A tryptophan in a loop between two helices marks one end of the binding site on the target, a WXG100 family type VII secretion target from Nocardia. From there, a largely hydrophobic strip edged with charged residues runs along the helices. The binder is an 88-residue minibinder. All structures and binding effects described here are computed, and none is measured.

Target sequence: MGDELSISPEKVRAAATRLVSLQATLTAAARDIDTKNTSLYDGWTGSAAESMKQIWQRDFGEMKTFIDELTGLAENLTTVADQVEATDTANSNAITQIQAPGNERDA

Starting design: MLEKAFKELASDSKFSKADDKEFKKSKYKSVDELLDHFIKLFEFILDNPEEFKPDDFEKIKKKARENIEALRIFRDAVREVKKELEKL

In silico complex, binder last:
């Protein structure tokens, strides 16, 4: 059974807005994590500490990459919402002109 | 010995290769795997106090828990992003 899957500009825009809010949360969390991780090594030395530091320096950037990708997605969703609204407006105007007797549409 | 086990966990091929001098490629299939890897590393520290002097362990324990909590906040936000994408 096909479900009611409609691309609504309002739903897409709401999703984009929520993703922007989540991006802000992720950015703040990533900065907090980096700060807390950097302070972890104050007074902690040895092979385990060095391994943890190296892993962090190597892999922490993946969190930033995810955040950057999310930013791009939110921008793309906003663009899609704008395109859908423009299409719906054009279709509504075309329908109105077809259904409105005051317009001459004889070709 | 414990340092060796920690290094083996840190270099788990499922998550990453720590012995690779050139690791420019992504080592994780998803950000979830990255977060799980970091959380497990901090949990390993908490579970293995014998490698630390008691005073050092209490300091590290507090900081490791703070890192785990912050990582969980990030992971929860990632999961909310995935839920939003599933709606589309």
């Amino acid at each position: 059974m096909g479900d009611e899957l409609s691309i609504s500009p309002e739903k897409v825009r709401a999703a984009a807005t929520r993703l922007v809010s989540l991006q802000a949360t992720l950015t703040a969390a990533a900065r907090d994590i980096d700060t807390k991780n950097t302070s972890l090594y104050d007074g902690w030395t040895g092979s385990a500490a060095e391994s943890m530091k190296q892993i962090w320096q190597r892999d922490f950037g993946e969190m930033k990459t995810f955040i950057d990708e999310l930013t791009g997605l939110a921008e793309n969703l906003t663009t899609v919402a704008d395109q859908v609204e423009a299409t719906d407006t054009a279709n509504s105007n075309a329908i109105t002109q077809i259904q409105a007797p005051g317009n001459e549409r004889d070709a | 010995m414990l340092e060796k086990a920690f290094k083996e966990l840190a270099s788990d091929s499922k998550f990453s290769k720590a012995d690779d001098k050139e690791f420019k490629k992504s080592k994780y299939k998803s950000v979830d795997e990255l977060l799980d890897h970091f959380i497990k590393l901090f949990e390993f520290i908490l579970d293995n106090p014998e490698e630390f002097k008691p005073d050092d362990f209490e300091k590290i324990k507090k900081k490791a828990r703070e890192n785990i909590e912050a990582l969980r906040i990030f992971r929860d936000a990632v999961r909310e992003v995935k839920k939003e994408l599933e709606k589309l």

The binder's first helix lies near target S47 to I55, its second covers target W44 and M52 to F66, and its third runs from target L40 down to A15. Each candidate is made from, and compared with, the working design, meaning the best so far. Changes always refer to binder residues.

F74Y and E84R, both in the third helix, together rank far lower. In the starting design, F74 sits among target L26, A29, A30, M63 and I67, while E84 forms a salt bridge with target R18. The candidate has no reliable pose. A hydroxyl in a nonpolar pocket and an arginine facing another arginine are both plausible liabilities, but their effects cannot be separated.

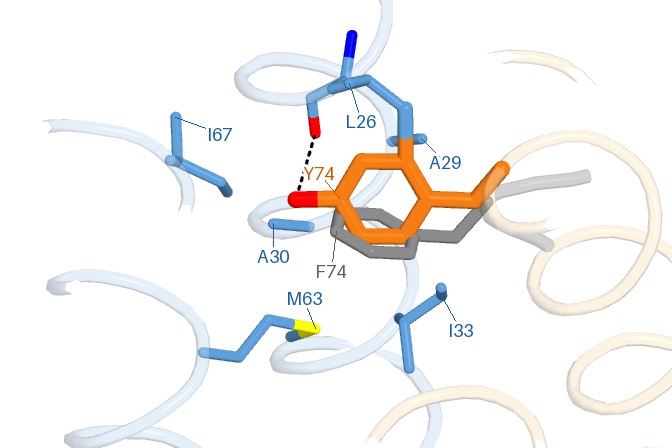
F74Y beside target L26, A29, A30, I33, M63 and I67, with the old side chain gray, the new one orange and target residues blue. Each close-up shows one of several predicted models, with close polar atoms joined by dashes; the description keeps to bonds found in a majority of the models.

K63V with A64L, also in the third helix, is predicted to be neutral. Valine keeps the lysine's contact with target L40 and adds target K36, and leucine rests against L40, which alanine only grazed. The extra nonpolar contact brings no evident gain, and the pair is not kept.

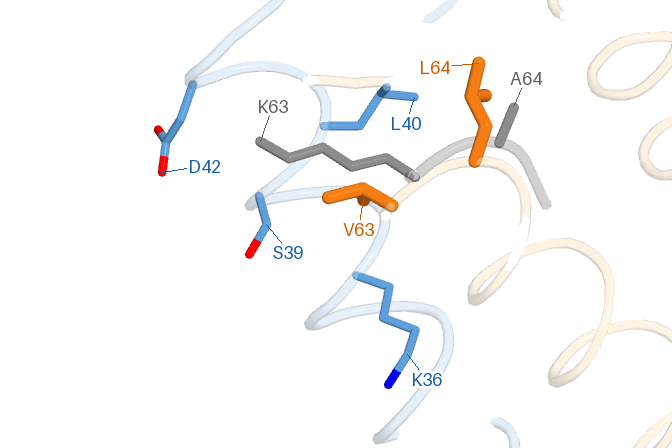
K63V and A64L near target K36, S39, L40 and D42.

E80F, farther along that helix, is expected to hurt. Phenylalanine touches target L22 just as glutamate did, but the pose shifts, and contacts are lost as far away as those of binder E3 and F6 with target S47 and M52. The ring may be awkward to accommodate here, and it finds no new partner.

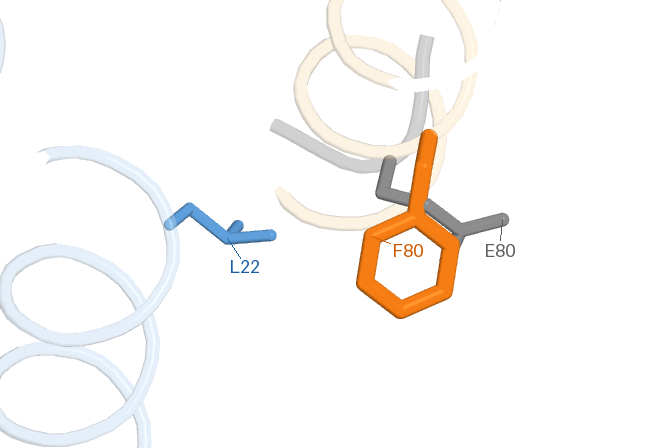
E80F next to target L22.

Y28R, in the loop before the second helix, and I45V, within that helix, give a candidate that ranks worse. Y28 hydrogen-bonds to target D59, whereas arginine turns to target F66 and forms a salt bridge with target E69. Valine still meets target W44, with a smaller side chain. Either the lost hydrogen bond or the reduced bulk could account for the decline.

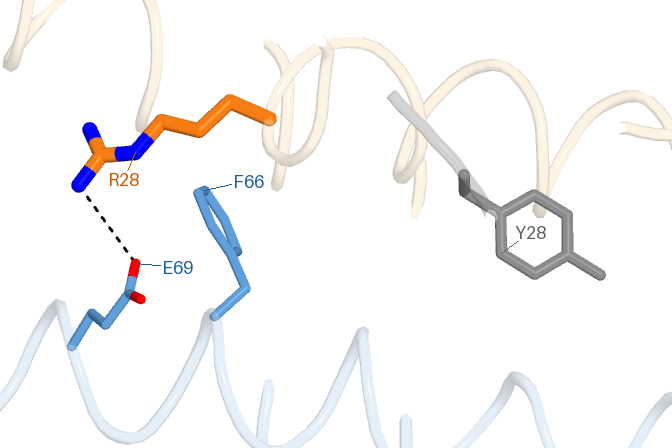
Y28R with target F66 and E69, the old binder laid onto the new pose.

With L41I in the second helix and E66M in the third, the candidate is expected to be a much weaker binder. L41 lies against target M52 and I55, and E66 against target K36, but no dependable pose emerges after the changes. Branching near the backbone may fit poorly at position 41, or the acid near K36 may be missed.

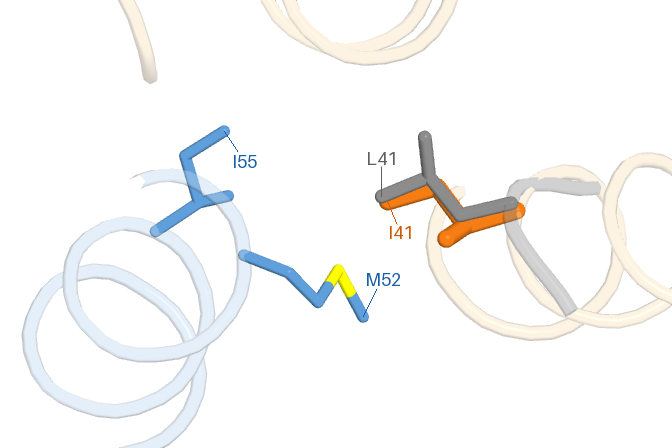
L41I beside target M52 and I55.

A77I, in the third helix, is predicted to be beneficial. Alanine reaches only target L26, while isoleucine spans target T25 and L26, and nearby binder F74 gains contact with target I33. The larger hydrophobic side chain probably fills space that alanine left open. A77I enters the working design.

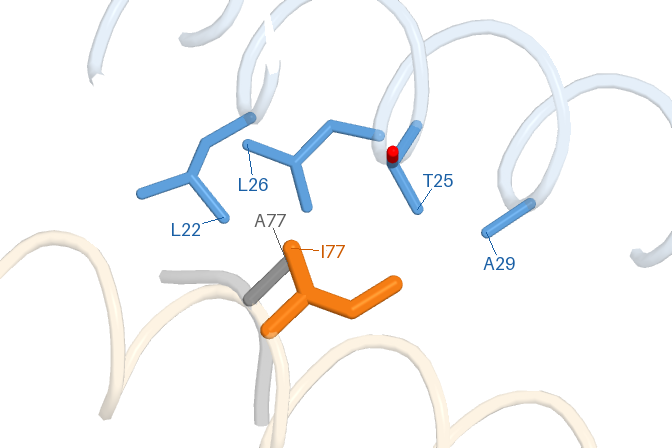
A77I among target L22, T25, L26 and A29.

The second-helix change I45R ranks far worse. Isoleucine lies against target W44, whereas arginine leaves the tryptophan, touches target M52 and hydrogen-bonds to target S51. The pose shifts, and the binder's first helix loses contacts with target S47, M52 and I55. A polar bond appears to be a poor substitute for nonpolar cover on the tryptophan.

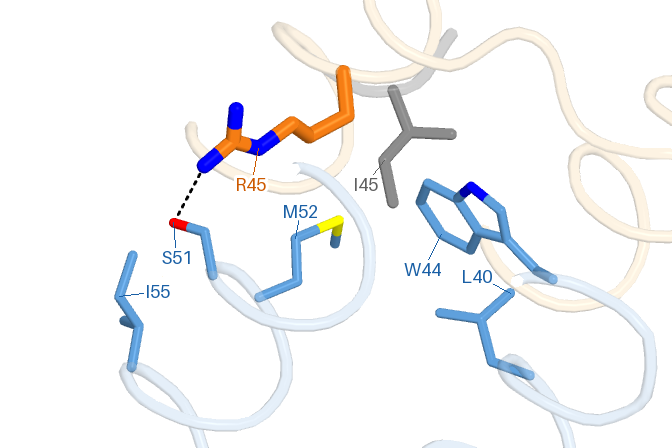
I45R with target L40, W44, S51, M52 and I55.

K87Y, at the end of the third helix, ranks lower. The lysine sits close to the like charge of target R18, so removing it might seem favorable. Tyrosine, however, makes no lasting contact with the target, and distant binder F38 loses target M63. The local contacts do not explain this result.

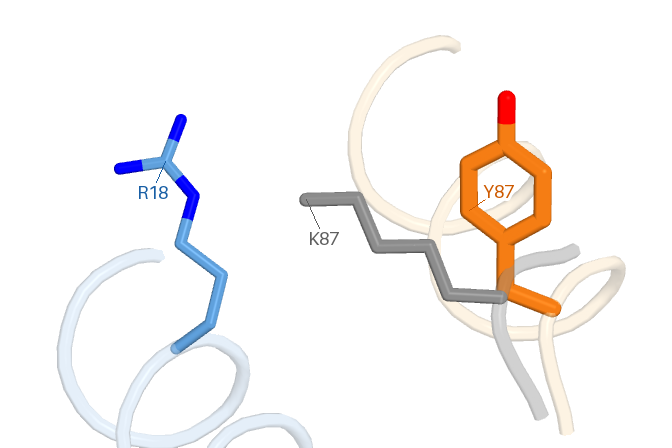
K87Y near target R18.

N67I, midway along the third helix, is expected to help. Asparagine hydrogen-bonds to the target backbone at K36 and N37. Isoleucine gives up that bonding but nestles against target K36, N37 and L40, and binder I77 now reaches target L22. Burying nonpolar surface is probably worth more here than polar bonds that water can also supply. The working design now carries A77I and N67I.

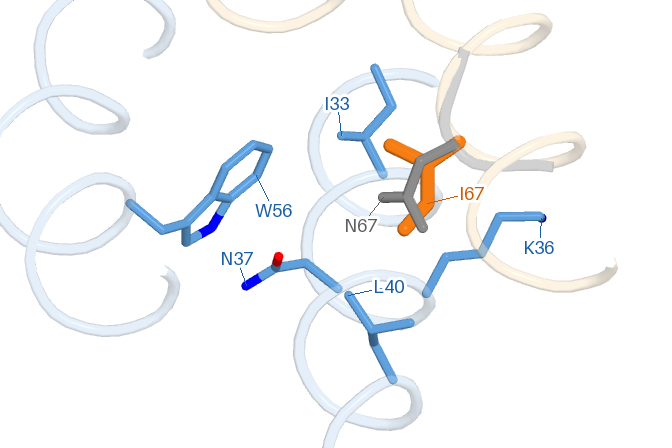
N67I among target I33, K36, N37, L40 and W56.

F44I in the second helix and K59V in the third together rank higher. Binder position 44 has no persistent target contact with either side chain, and valine drops the hydrogen bond from K59 to the backbone of target D42. Binder L34 and I67 also lose touch with target D59 and N37, respectively. The contacts do not account for the gain, which might arise within the binder and cannot be assigned to either change. Both join the working design.

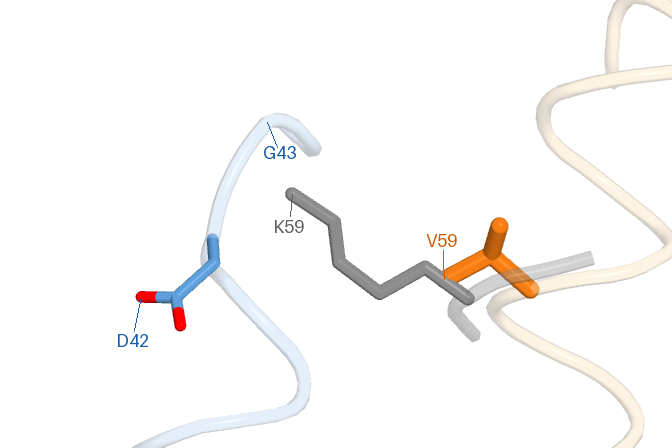
K59V near target D42 and G43.

A64Y, in the third helix, is predicted to be strongly deleterious. Where alanine only brushed target L40, tyrosine presses on both L40 and target W44. Meanwhile, binder F42 loses L40, binder I60 loses W44 and binder K63 loses target S39. Since leucine was tolerated here alongside K63V, the likely problem is a large, rigid ring crowding out its neighbors.

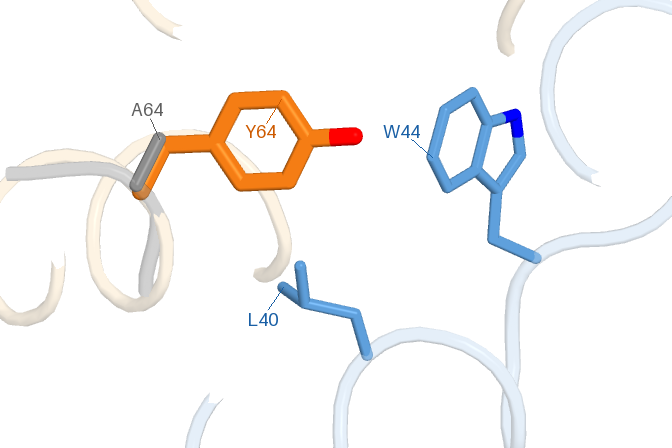
A64Y against target L40 and W44.

The candidate with L34E, in the second helix, is expected to be a weaker binder. Leucine lies across target E62 and M63. Glutamate loses that packing and brings a negative charge close to target D59, so reduced burial and repulsion probably both contribute.

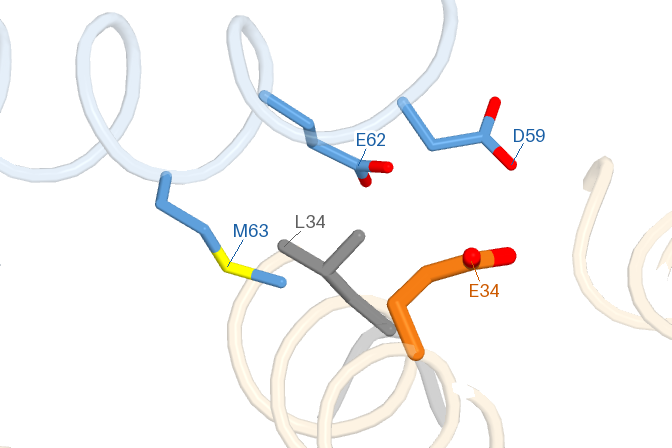
L34E with target D59, E62 and M63.

K24F, in the loop between the first two helices, ranks about the same. Lysine has no stable partner on the target, while phenylalanine reaches target F66, E69 and L73, and binder K27 also gains F66. Ordering a loop may cost as much as these contacts return. The change is not retained.

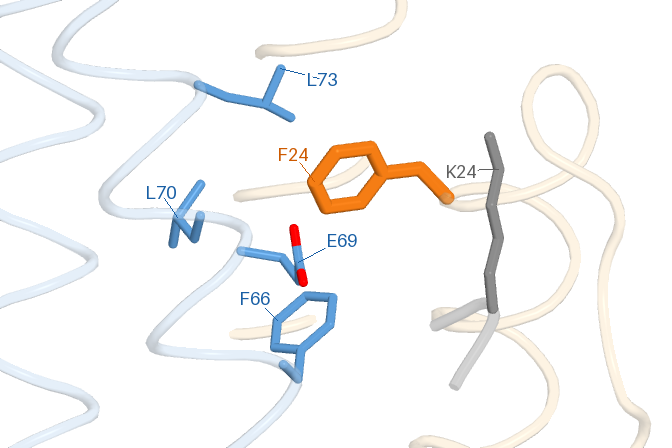
K24F with target F66, E69, L70 and L73, the old binder laid onto the new pose.

Combining L41R in the second helix with E80K in the third is expected neither to help nor to hurt. Arginine still lies along target M52 and I55, presumably using its aliphatic stem. Lysine keeps target L22 but forfeits the salt bridge that E80 makes with target R18 in the working design, and the binder's first helix loses some packing. That bridge seems dispensable, unless the changes offset each other. Neither is kept.

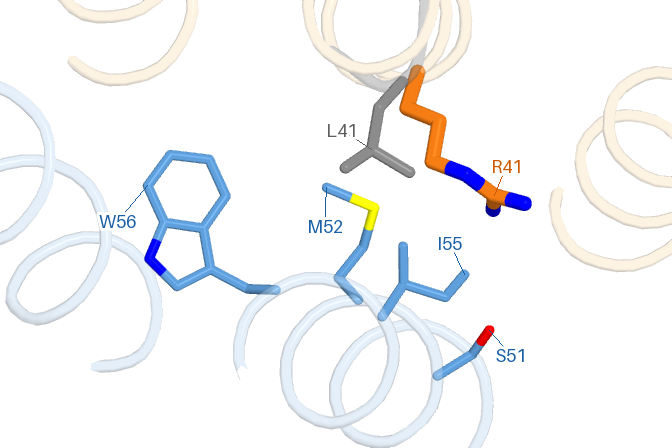
L41R beside target S51, M52, I55 and W56.

L34E paired with the third-helix change K63E ranks far lower. E34 again sits near the like charge of target D59. E63 still touches target L40 but loses the lysine's packing on target S39 and its hydrogen bond to that residue's backbone. The drop exceeds that of L34E alone, so K63E appears to add a penalty. Because valine was tolerated here earlier, alongside A64L, the added negative charge may matter more than the missing lysine.

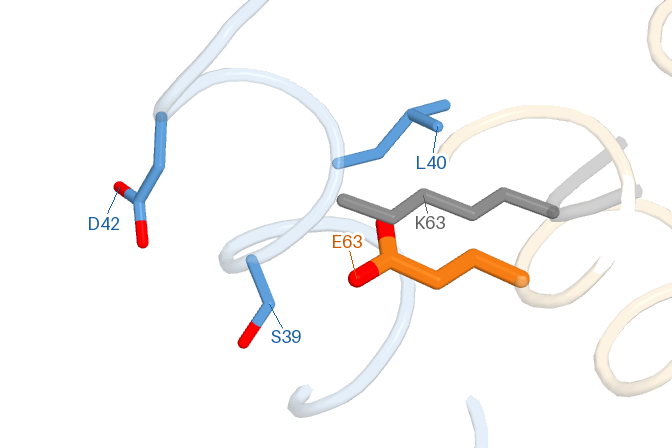
K63E near target S39, L40 and D42.

For H37N, in the second helix, the predicted effect is neutral. Neither histidine nor asparagine engages the target consistently, which fits the lack of an effect, although binder L34 regains target D59. The working design keeps H37.

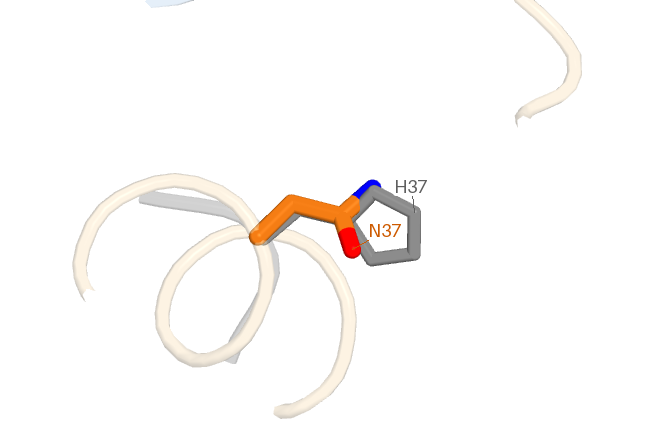
H37N, with no target residue close enough to be drawn.

The loop changes F23Y and F52I are together predicted to be deleterious. F23 rests on target E62, a contact that tyrosine does not hold. Isoleucine at position 52 still touches target W44, but without an aromatic ring. Either loss could be responsible, and the pair is set aside.

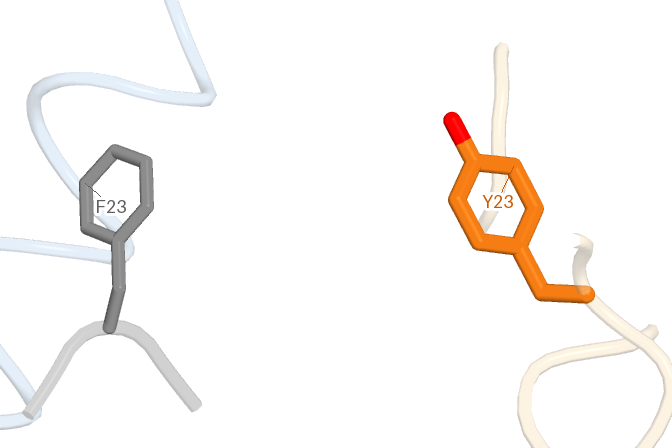
F23Y, with the old binder laid onto the new pose and no target residue close enough to be drawn.

The best design overall carries F44I, K59V, N67I and A77I. It ranks far higher than the starting design, and its interface is predicted with confidence.

Final design: MLEKAFKELASDSKFSKADDKEFKKSKYKSVDELLDHFIKLFEIILDNPEEFKPDDFEVIKKKAREIIEALRIFRDIVREVKKELEKL

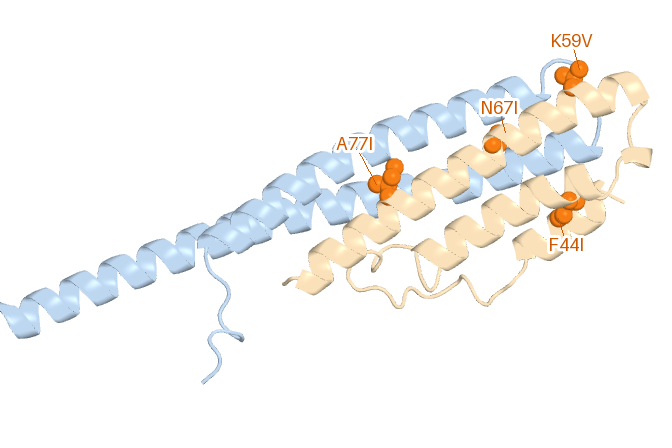
The whole final complex, with the target pale blue, the binder pale orange and side chains that differ from the start as orange spheres.

The predictions favor a binder that covers this target's long hydrophobic strip with closely fitted nonpolar side chains. Binder F6, I45, F52 and I60 surround target W44, while binder L34, F38 and F42 cover the stretch from target M52 to M63. On the third helix, binder F74 occupies the pocket around target L26, I33 and M63, and binder V81, L85 and L88 continue toward target L19 and A15. The clearest gains come from isoleucine at binder position 67, against target K36 and L40, and at position 77, against target T25 and L26.

At the edges, the best design keeps binder Y28 hydrogen-bonded to target D59 and binder E84 paired with target R18, although neither was tested alone. The predictions disfavor arginine at binder position 45, acids at 34 and probably 63, and aromatic rings at 64, 80 and 87. Added contact is not enough in itself: it seems to help where a side chain fills a gap without displacing the neighbors that already hold the target.